Client: A phenylalanine on a helix of pyruvate synthase sits where both chains of my antibody Fv meet it.

Target: MASVPSDVIHTASWRTFRPVIALAKCTKCYVCWKFCPDVAIAIDGDGWPVIRLDYCKGCGICAEECKPLAIEMVKED

Starting Fv: VH: QVQLQESGAGLVKPSETLSLTCGVAGGSISYDMYSWIRQPPGKGLEWIGEITYRGRTNYNPSLKSRVTISVDTSKSQFSLKLSSVTAADTAVYYCARNDFLRGIAGALAYWGQGTLVTVSS VL: DIQMTQSPSILSASVGDRVTITCRASQSIYGMLAWYQQKPGKAPTLVIYDATNLHSGVPSRFSGTESGTEFTLTISSLQPDDFATYYCQQSYSLSATFGQGTKLEIK

Predicted structure:
């Protein structure tokens, strides 16, 4: 199926929305890390997820899968 | 239409390394997550592990010390190596993938046909 | 690891019956559960994802429910083509796990 692939519209230079993690709501379940197709989420030294925006194509999967609702997609400036 | 197909040696000697490749027919490796699953004859399914197209892996803890999954996007392939095999590793091996485009993150939307690997002296 | 326990192991039923297969998770998995159908000699195929969502092309007689850590697969009117083994699978933890399977035998 030849549609515009998600990665074309979600590259760092092409991203419309970016994920933002509210760490106060985060439960460190790591679902976002597990299912990020771009492997854009790192775990810092204190165990918190950190989004590496240079790799993130803005697909929104992390926000959809975050059960504590700690991740919100915010329009790029 | 993209289809998955397992290939590799169907017979492996004990203590050797089982090596399989999953080819992505009719397309290329997408940004989905790709998995290996096995099923001993007459038994249930066992998840072996997964890899993203960028190479990040998660493995079944009971197999982790013996498993390597890798991806070669230039060849549209991902692979499984399982070292130090015994008769207990005899199984049908499947490759599978999810479907992020359709919102299917944690489930295996598409499966290969499976290949039997027998571990025998 | 999160253990997934299916019941029953074997279920015998007649064409037209309503059948229900149960899967229990050893802890909360937040609806990250799939159901697969496997016919003899064939690869598994996806039936239900995210506990309740029917995969494309699956007949509407299949449905899934979630209540806490208990998940069900229901076939509302069993057809001959539904003879198969059914597996649940959780994908919440870093290591996915399958239930042990339920063999559905048509009387």
């Amino acid at each position: 199926m030849a549609s515009v692939p998600s990665d074309v519209i979600h590259t760092a230079s092409w991203r419309t929305f970016r994920p933002v993690i509210a760490l106060a709501k985060c439960t460190k379940c790591y679902v976002c890390w597990k299912f990020c197709p771009d492997v854009a989420i790192a775990i810092d030294g204190d165990g918190w997820p950190v989004i590496r925006l240079d790799y993130c194509k803005g697909c929104g999967i992390c926000a959809e899968e975050c059960k504590p609702l700690a991740i919100e997609m915010v329009k790029e400036d | 239409q993209v289809q998955l197909q397992e290939s590799g040696a169907g017979l492996v000697k004990p203590s050797e390394t089982l090596s399989l490749t999953c080819g992505v027919a009719g397309g290329s490796i997408s940004y989905d997550m790709y998995s290996w699953i096995r099923q001993p004859p007459g038994k249930g399914l066992e998840w072996i592990g997964e890899i993203t197209y960028r190479g990040r892996t998660n493995y079944n803890p009971s197999l982790k010390s013996r498993v390597t999954i890798s991806v070669d996007t230039s060849k549209s392939q991902f692979s499984l190596k399982l070292s130090s095999v015994t008769a207990a590793d005899t199984a049908v091996y499947y490759c599978a993938r999810n479907d992020f485009l359709r919102g299917i993150a944690g489930a295996l939307a598409y499966w290969g046909q499976g290949t039997l690997v027998t571990v025998s002296s | 690891d999160i253990q997934m326990t299916q019941s029953p192991s074997i279920l015998s039923a007649s064409v037209g019956d309503r059948v229900t297969i149960t899967c229990r998770a050893s802890q909360s998995i937040y609806g990250m559960l799939a159901w697969y159908q496997q016919k003899p000699g064939k690869a598994p195929t996806l039936v239900i994802y995210d506990a309740t969502n029917l995969h494309s092309g699956v007949p509407s007689r299949f449905s899934g429910t979630e209540s806490g850590t208990e998940f069900t697969l229901t076939i509302s009117s069993l057809q001959p083509d539904d003879f198969a083994t059914y597996y649940c699978q959780q994908s919440y933890s870093l290591s996915a796990t399958f239930g042990q399977g339920t063999k559905l035998e048509i009387k």

Consultant: Every structure and binding change here comes from a computational model judging predicted interfaces, not from measurement. Numbering runs sequentially along each chain, and residues without a chain label are the target's. That phenylalanine is F35. The template is the best design so far, initially yours.

Client: Heavy-chain Y53 touches P37 and hydrogen-bonds to D38 and K57; light-chain Y30 leans on K67. Could heavy-chain Y53L with light-chain Y30L weaken the interaction?

Consultant: Yes, weakening is predicted. No reliable pose emerges, so which tyrosine is missed remains unclear.

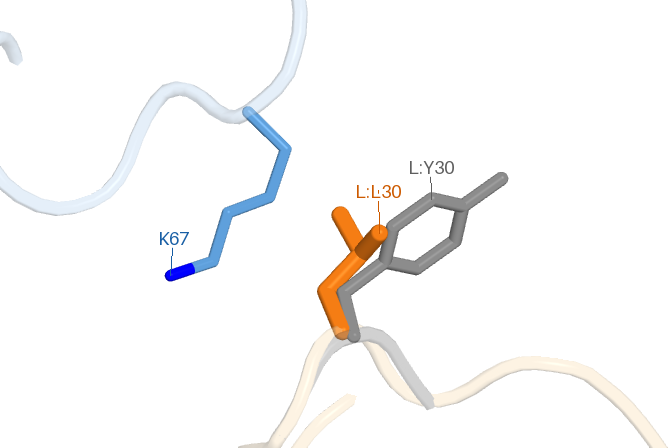
Light-chain Y30L overlaid on the template pose near K67, with the old side chain gray, the new orange and target residues blue. Throughout, dashed lines are the polar contacts of just the one model drawn; the discussion ignores those that don't recur across predictions.

Client: Heavy-chain F100 contacts F35, P37 and I61; light-chain Y92 covers C29 and V31. Is heavy-chain F100W with light-chain Y92R neutral for binding?

Consultant: No, it's predicted to be detrimental. The pose is uncertain, but tryptophan may crowd its hydrophobic patch, and arginine brings charge to nonpolar neighbors.

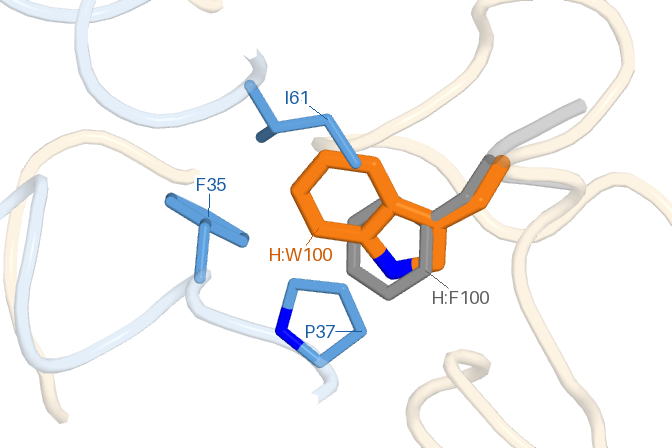
Heavy-chain F100W overlaid near F35, P37 and I61.

Client: Heavy-chain A105 rests against F35 and E65. Would you keep or drop heavy-chain Y53S/A105P, which also removes the ring beside P37?

Consultant: Drop it; predicted binding suffers. Without a dependable pose, I can only suspect that proline distorts CDR-H3.

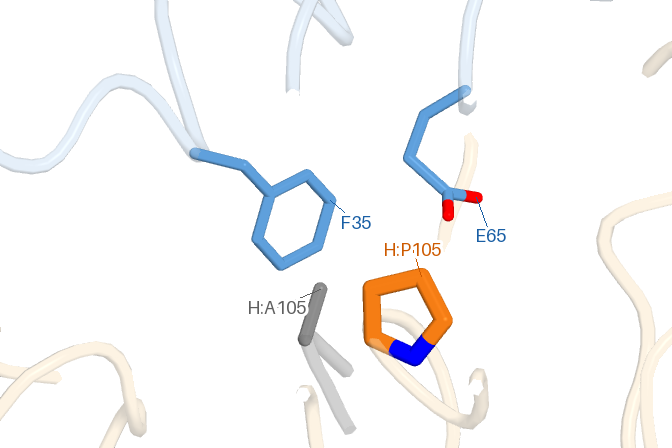
Heavy-chain A105P near F35 and E65.

Client: Heavy-chain M33 touches F35, heavy-chain R54 holds D38's backbone and touches V39, and heavy-chain L101 has no steady partner. Is heavy-chain M33L/R54N/L101D predicted to bind better?

Consultant: No, predicted worse, with its placement unresolved. The shorter leucine and asparagine may not reach their partners.

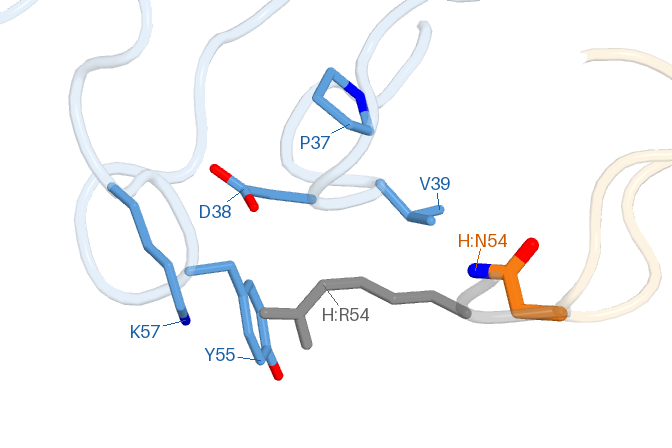
Heavy-chain R54N near P37, D38, V39 and K57.

Client: Light-chain S91's backbone hydrogen-bonds to K34, and heavy-chain F100 lies against F35. Should heavy-chain F100L with light-chain S91Y bind worse than the template?

Consultant: Yes, worse in the model, and without a settled pose. Leucine may underfill the patch, or tyrosine may crowd K34.

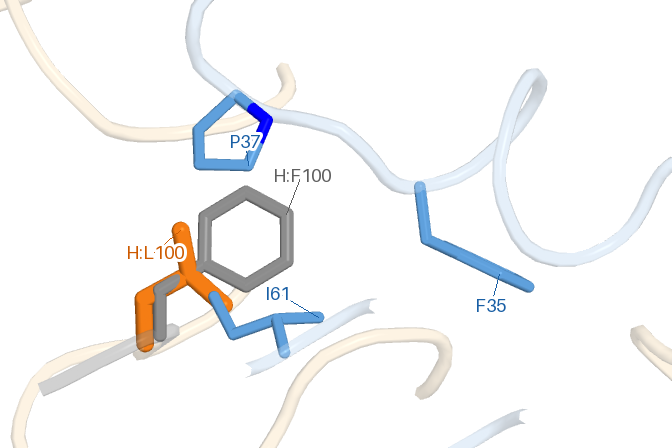
Heavy-chain F100L overlaid near F35, P37 and I61.

Client: Heavy-chain R56 bonds to the backbone of W33 and K34, light-chain L94 touches both residues, and heavy-chain A105 borders F35. Could heavy-chain R56M/A105Y with light-chain L94R weaken the interaction?

Consultant: Yes, that's expected. The new contacts are unclear, but methionine cannot donate those hydrogen bonds, and the new arginine could repel K34.

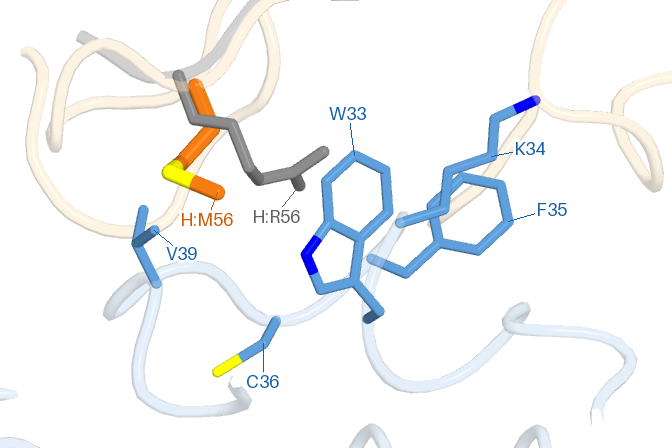
Heavy-chain R56M overlaid near W33, K34 and V39.

Client: Is heavy-chain Y53F/R56K neutral? It alters the groups bonding to D38, K57 and the W33–K34 backbone.

Consultant: No, it's computed to be detrimental, with no trustworthy pose. Though conservative, these mutations remove a hydroxyl and arginine's branched donor group, which may be needed to bridge backbone carbonyls.

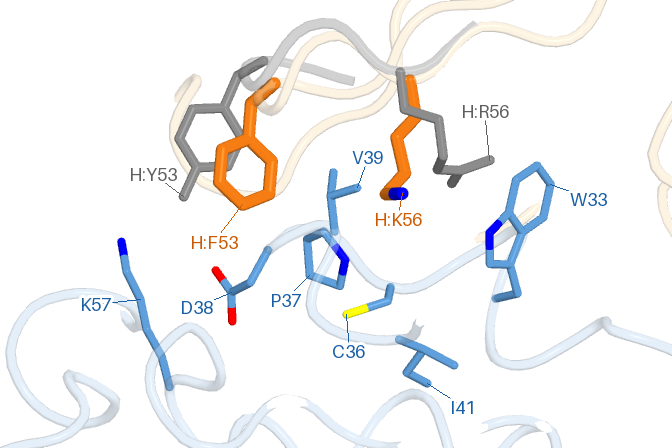
Heavy-chain Y53F/R56K overlaid near W33, P37, D38 and K57.

Client: Would you keep heavy-chain R56Y/R102M? It replaces that backbone-binding arginine and another with no lasting contact.

Consultant: Drop it; modelled binding suffers. The geometry is uncertain, though tyrosine probably cannot reproduce the backbone bonds either.

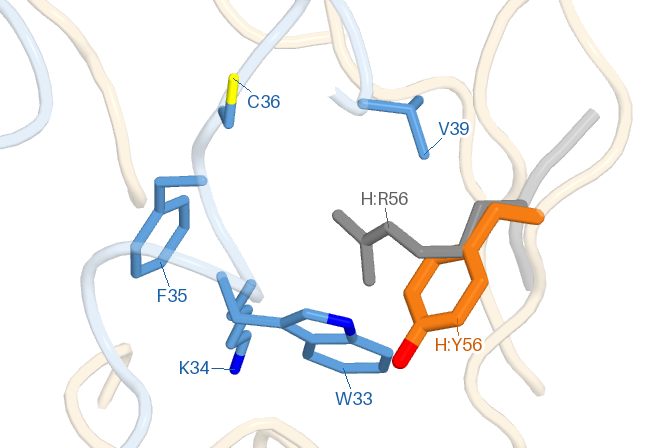
Heavy-chain R56Y overlaid near W33, K34 and V39.

Client: Is heavy-chain Y53S/R102K with light-chain Y92Q predicted to bind better? It changes the tyrosine at P37 and D38, the unengaged arginine, and the tyrosine over C29 and V31.

Consultant: Yes, predicted far better, and this mutant becomes the template. Light-chain Q92 hydrogen-bonds to the backbone of T27 and K28 and still touches C29; an amide plausibly suits this loop's available peptide groups. Neither new heavy-chain residue makes steady contact.

The pose also shifts. Heavy-chain E50 forms a salt bridge with K34, heavy-chain T52 rests against that lysine, and heavy-chain R54 bonds to P37's backbone. Heavy-chain F100 leaves P37, and light-chain Y30 leaves K67. With three mutations together, none earns sole credit.

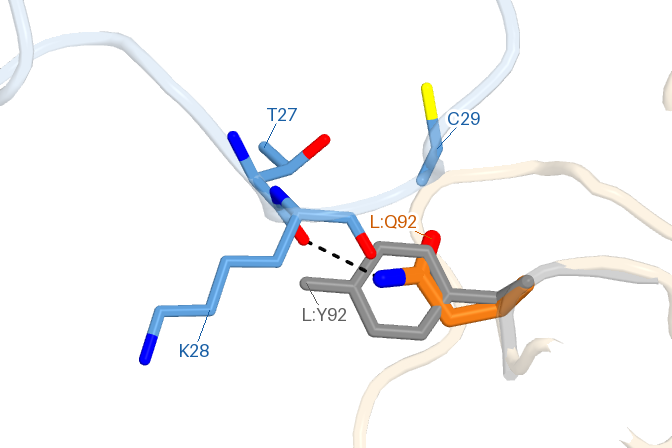
Light-chain Y92Q near T27, K28 and C29, with the old binder overlaid on the new pose.

Client: Now heavy-chain M33 contacts K34 and F35, and light-chain D50 pairs with K67. Should heavy-chain M33Y with light-chain D50W bind worse?

Consultant: Yes, far worse by prediction. No clear pose results, but tryptophan cannot keep the salt bridge, and either ring may be too bulky.

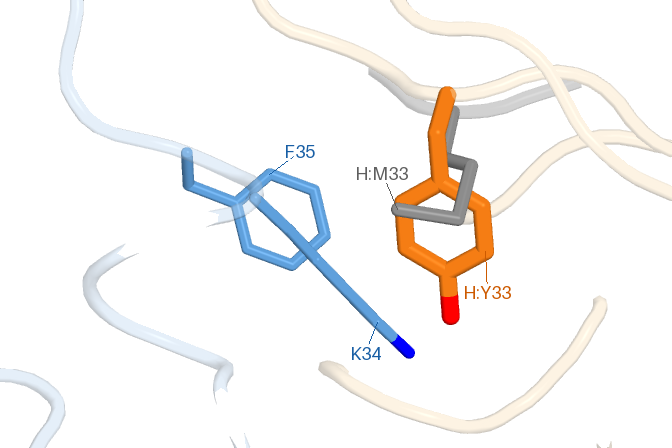
Heavy-chain M33Y overlaid near K34 and F35.

Client: Heavy-chain S53 lacks a steady partner, while light-chain Q92 holds the T27–K28 backbone. Could heavy-chain S53Y with light-chain Q92E weaken the interaction?

Consultant: Yes, a large loss is predicted. The placement is unreliable, but glutamate lacks glutamine's donor hydrogens and may sit poorly against backbone carbonyls.

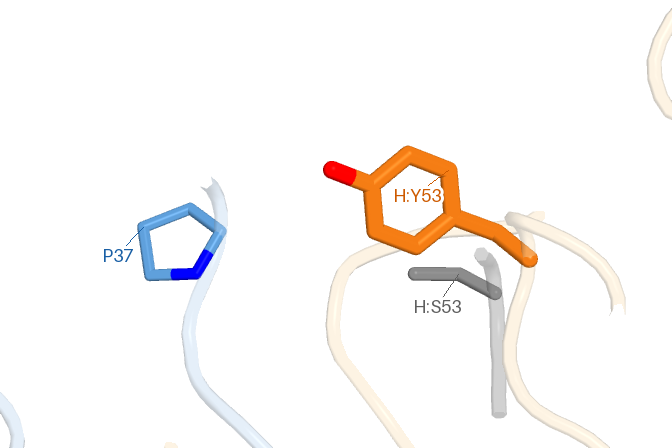
Heavy-chain S53Y overlaid near P37.

Client: Is heavy-chain A105F with light-chain Q92M neutral? The alanine touches F35, and the glutamine holds that same loop.

Consultant: No, it's predicted to be very detrimental. Phenylalanine reaches F35 and E65, and methionine touches T27 and C29, but the loop's hydrogen bonds disappear. Heavy-chain contacts with W33, K34 and V39 also thin out. Added packing apparently does not compensate.

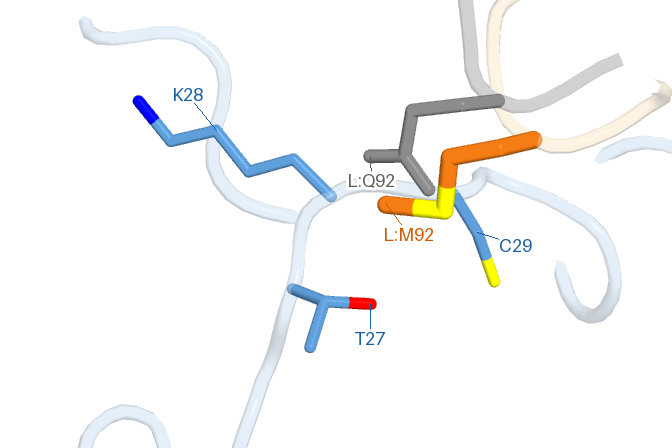
Light-chain Q92M near T27, K28 and C29.

Client: Heavy-chain D32 only grazes F35, and heavy-chain S53 remains unengaged. Would you keep or drop heavy-chain D32N/S53Y?

Consultant: Keep it; predicted binding improves, making this the template. The tyrosine lies against F35 and hydrogen-bonds to its backbone, while the asparagine still just brushes F35. Heavy-chain A105 moves from F35 to V31.

The tyrosine's new role could explain the gain, although removing the aspartate's charge may contribute. It also suggests that light-chain Q92E is the liability in the other mutant restoring this tyrosine.

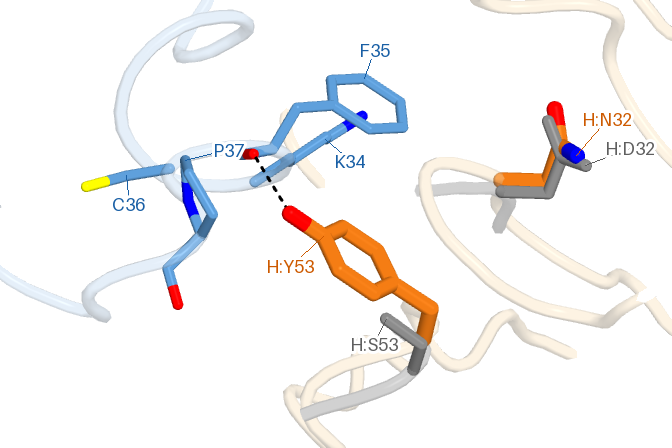
Heavy-chain D32N/S53Y near K34, F35, C36 and P37.

Client: Is heavy-chain Y53S/A105P with light-chain Q92A predicted to bind better? Those positions now engage F35, V31 and the T27–C29 loop, respectively.

Consultant: No, predicted far worse, with no convincing pose. Two side chains that bond to the target's backbone are cut short, and proline may add strain.

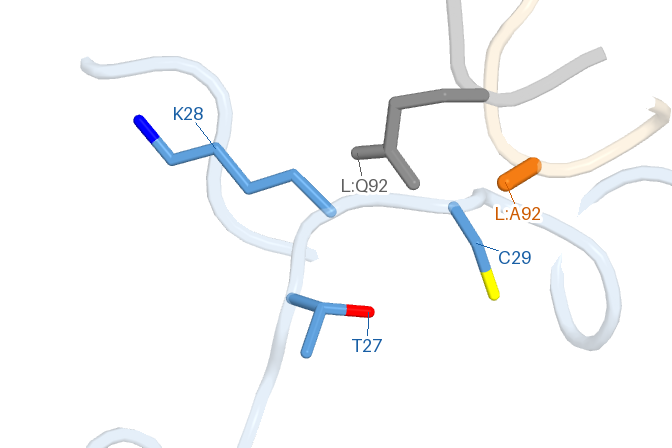
Light-chain Q92A near T27, K28 and C29.

Client: Light-chain M32 skims C29 and V31. Should heavy-chain A105W with light-chain M32N/Q92L, which also changes the alanine at V31 and the loop-binding glutamine, bind worse?

Consultant: Yes, far worse in the model. Tryptophan covers V31, F35 and E65, asparagine bonds to K67, and leucine touches T27 and C29. Those gains don't explain the result; losing glutamine's backbone bonds again might.

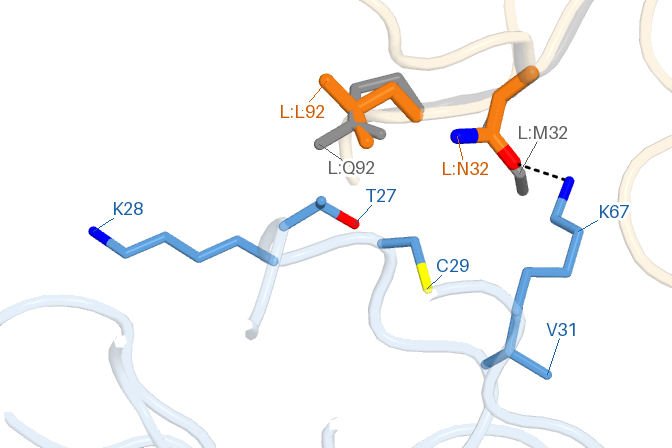
Light-chain M32N/Q92L near T27, K28, C29, V31 and K67.

Client: Heavy-chain R56 now bonds to the backbone of W33 and I41, heavy-chain F100 meets F35, I61 and E65, and light-chain L94 touches the target's Y30 and W33. Could heavy-chain R56Y/F100L with light-chain L94D weaken the interaction?

Consultant: Yes, severe weakening is expected. The pose is undetermined, but aspartate probably suits those aromatic neighbors poorly, on top of the lost arginine and phenyl ring.

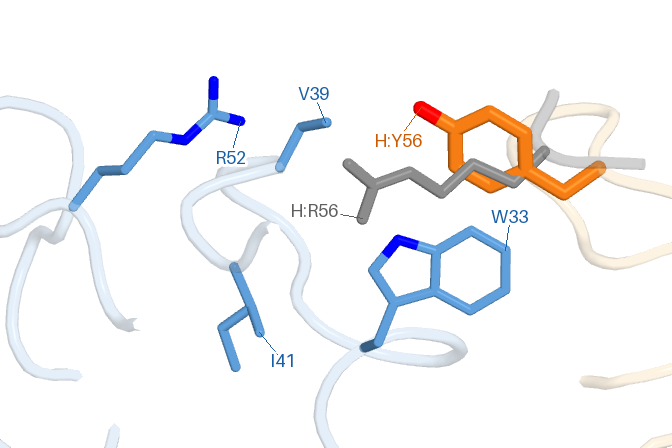
Heavy-chain R56Y near W33, V39, I41 and R52.

Client: Is heavy-chain R54D/N98M/F100L neutral? The arginine holds P37's backbone and touches V39, while the other two contact F35.

Consultant: No, it's computed to be very detrimental. Aspartate keeps only V39, methionine hardly reaches K34, and leucine keeps only F35. The pose shifts, bringing heavy-chain Y31 onto F35 and P37 but breaking the salt bridge between heavy-chain E50 and K34. Local losses seem to spread across the interface.

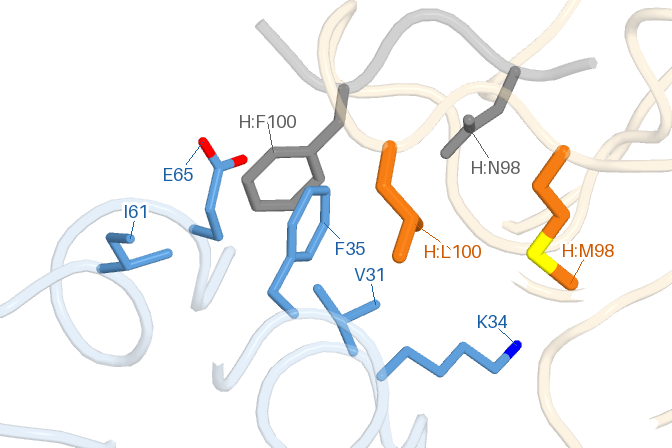
Heavy-chain N98M/F100L near K34, F35, I61 and E65.

Client: Would you keep heavy-chain E50R/F100S with light-chain Y30F? The original residues pair with K34, cover the F35 patch and touch T27, respectively.

Consultant: Drop it; predicted binding suffers badly. No firm pose is available, but arginine would likely repel K34, and serine would leave the patch uncovered.

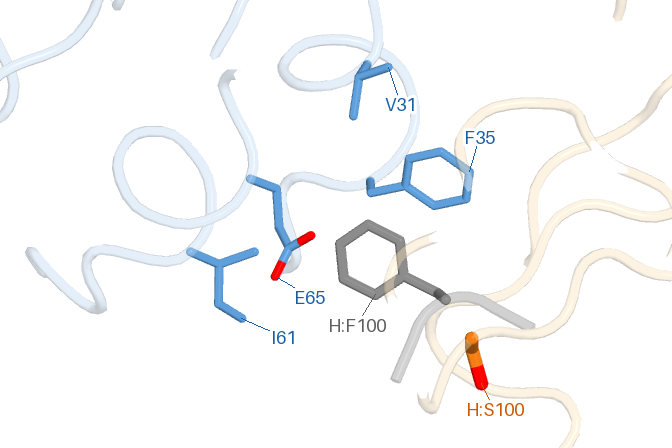
Heavy-chain F100S overlaid near V31, F35, I61 and E65.

Client: Which design comes out best?

Consultant: The one carrying heavy-chain D32N/R102K and light-chain Y92Q, with heavy-chain Y53 restored. It is predicted to bind far better than the start, with moderate confidence in its interface.

Final Fv: VH: QVQLQESGAGLVKPSETLSLTCGVAGGSISYNMYSWIRQPPGKGLEWIGEITYRGRTNYNPSLKSRVTISVDTSKSQFSLKLSSVTAADTAVYYCARNDFLKGIAGALAYWGQGTLVTVSS VL: DIQMTQSPSILSASVGDRVTITCRASQSIYGMLAWYQQKPGKAPTLVIYDATNLHSGVPSRFSGTESGTEFTLTISSLQPDDFATYYCQQSQSLSATFGQGTKLEIK

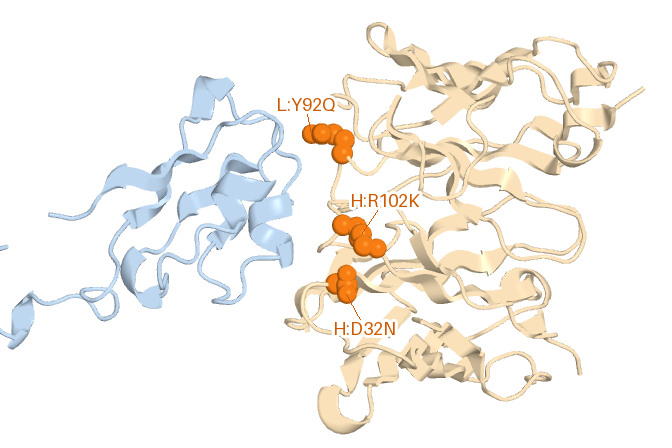
The final complex, target pale blue and binder pale orange, with side chains that differ from the start as orange spheres.

Client: What does this target want from a binder?

Consultant: The predictions favor hydrogen bonds to its backbone around an aromatic center. That means glutamine at light-chain 92 for T27 and K28, arginine at heavy-chain 56 for W33 and I41, and arginine at heavy-chain 54 for P37. Around F35, they favor the rings of heavy-chain Y53 and F100, supported by heavy-chain M33 and N98. Acidic heavy-chain E50 and light-chain D50 pair with K34 and K67, while nonpolar light-chain L94 meets W33.

They disfavor trading those hydrogen-bond donors for hydrophobic or acidic groups, breaking the salt bridges, resizing heavy-chain F100, and putting proline or large rings at heavy-chain 105. Every mutant combines mutations, so each single-position preference remains an inference.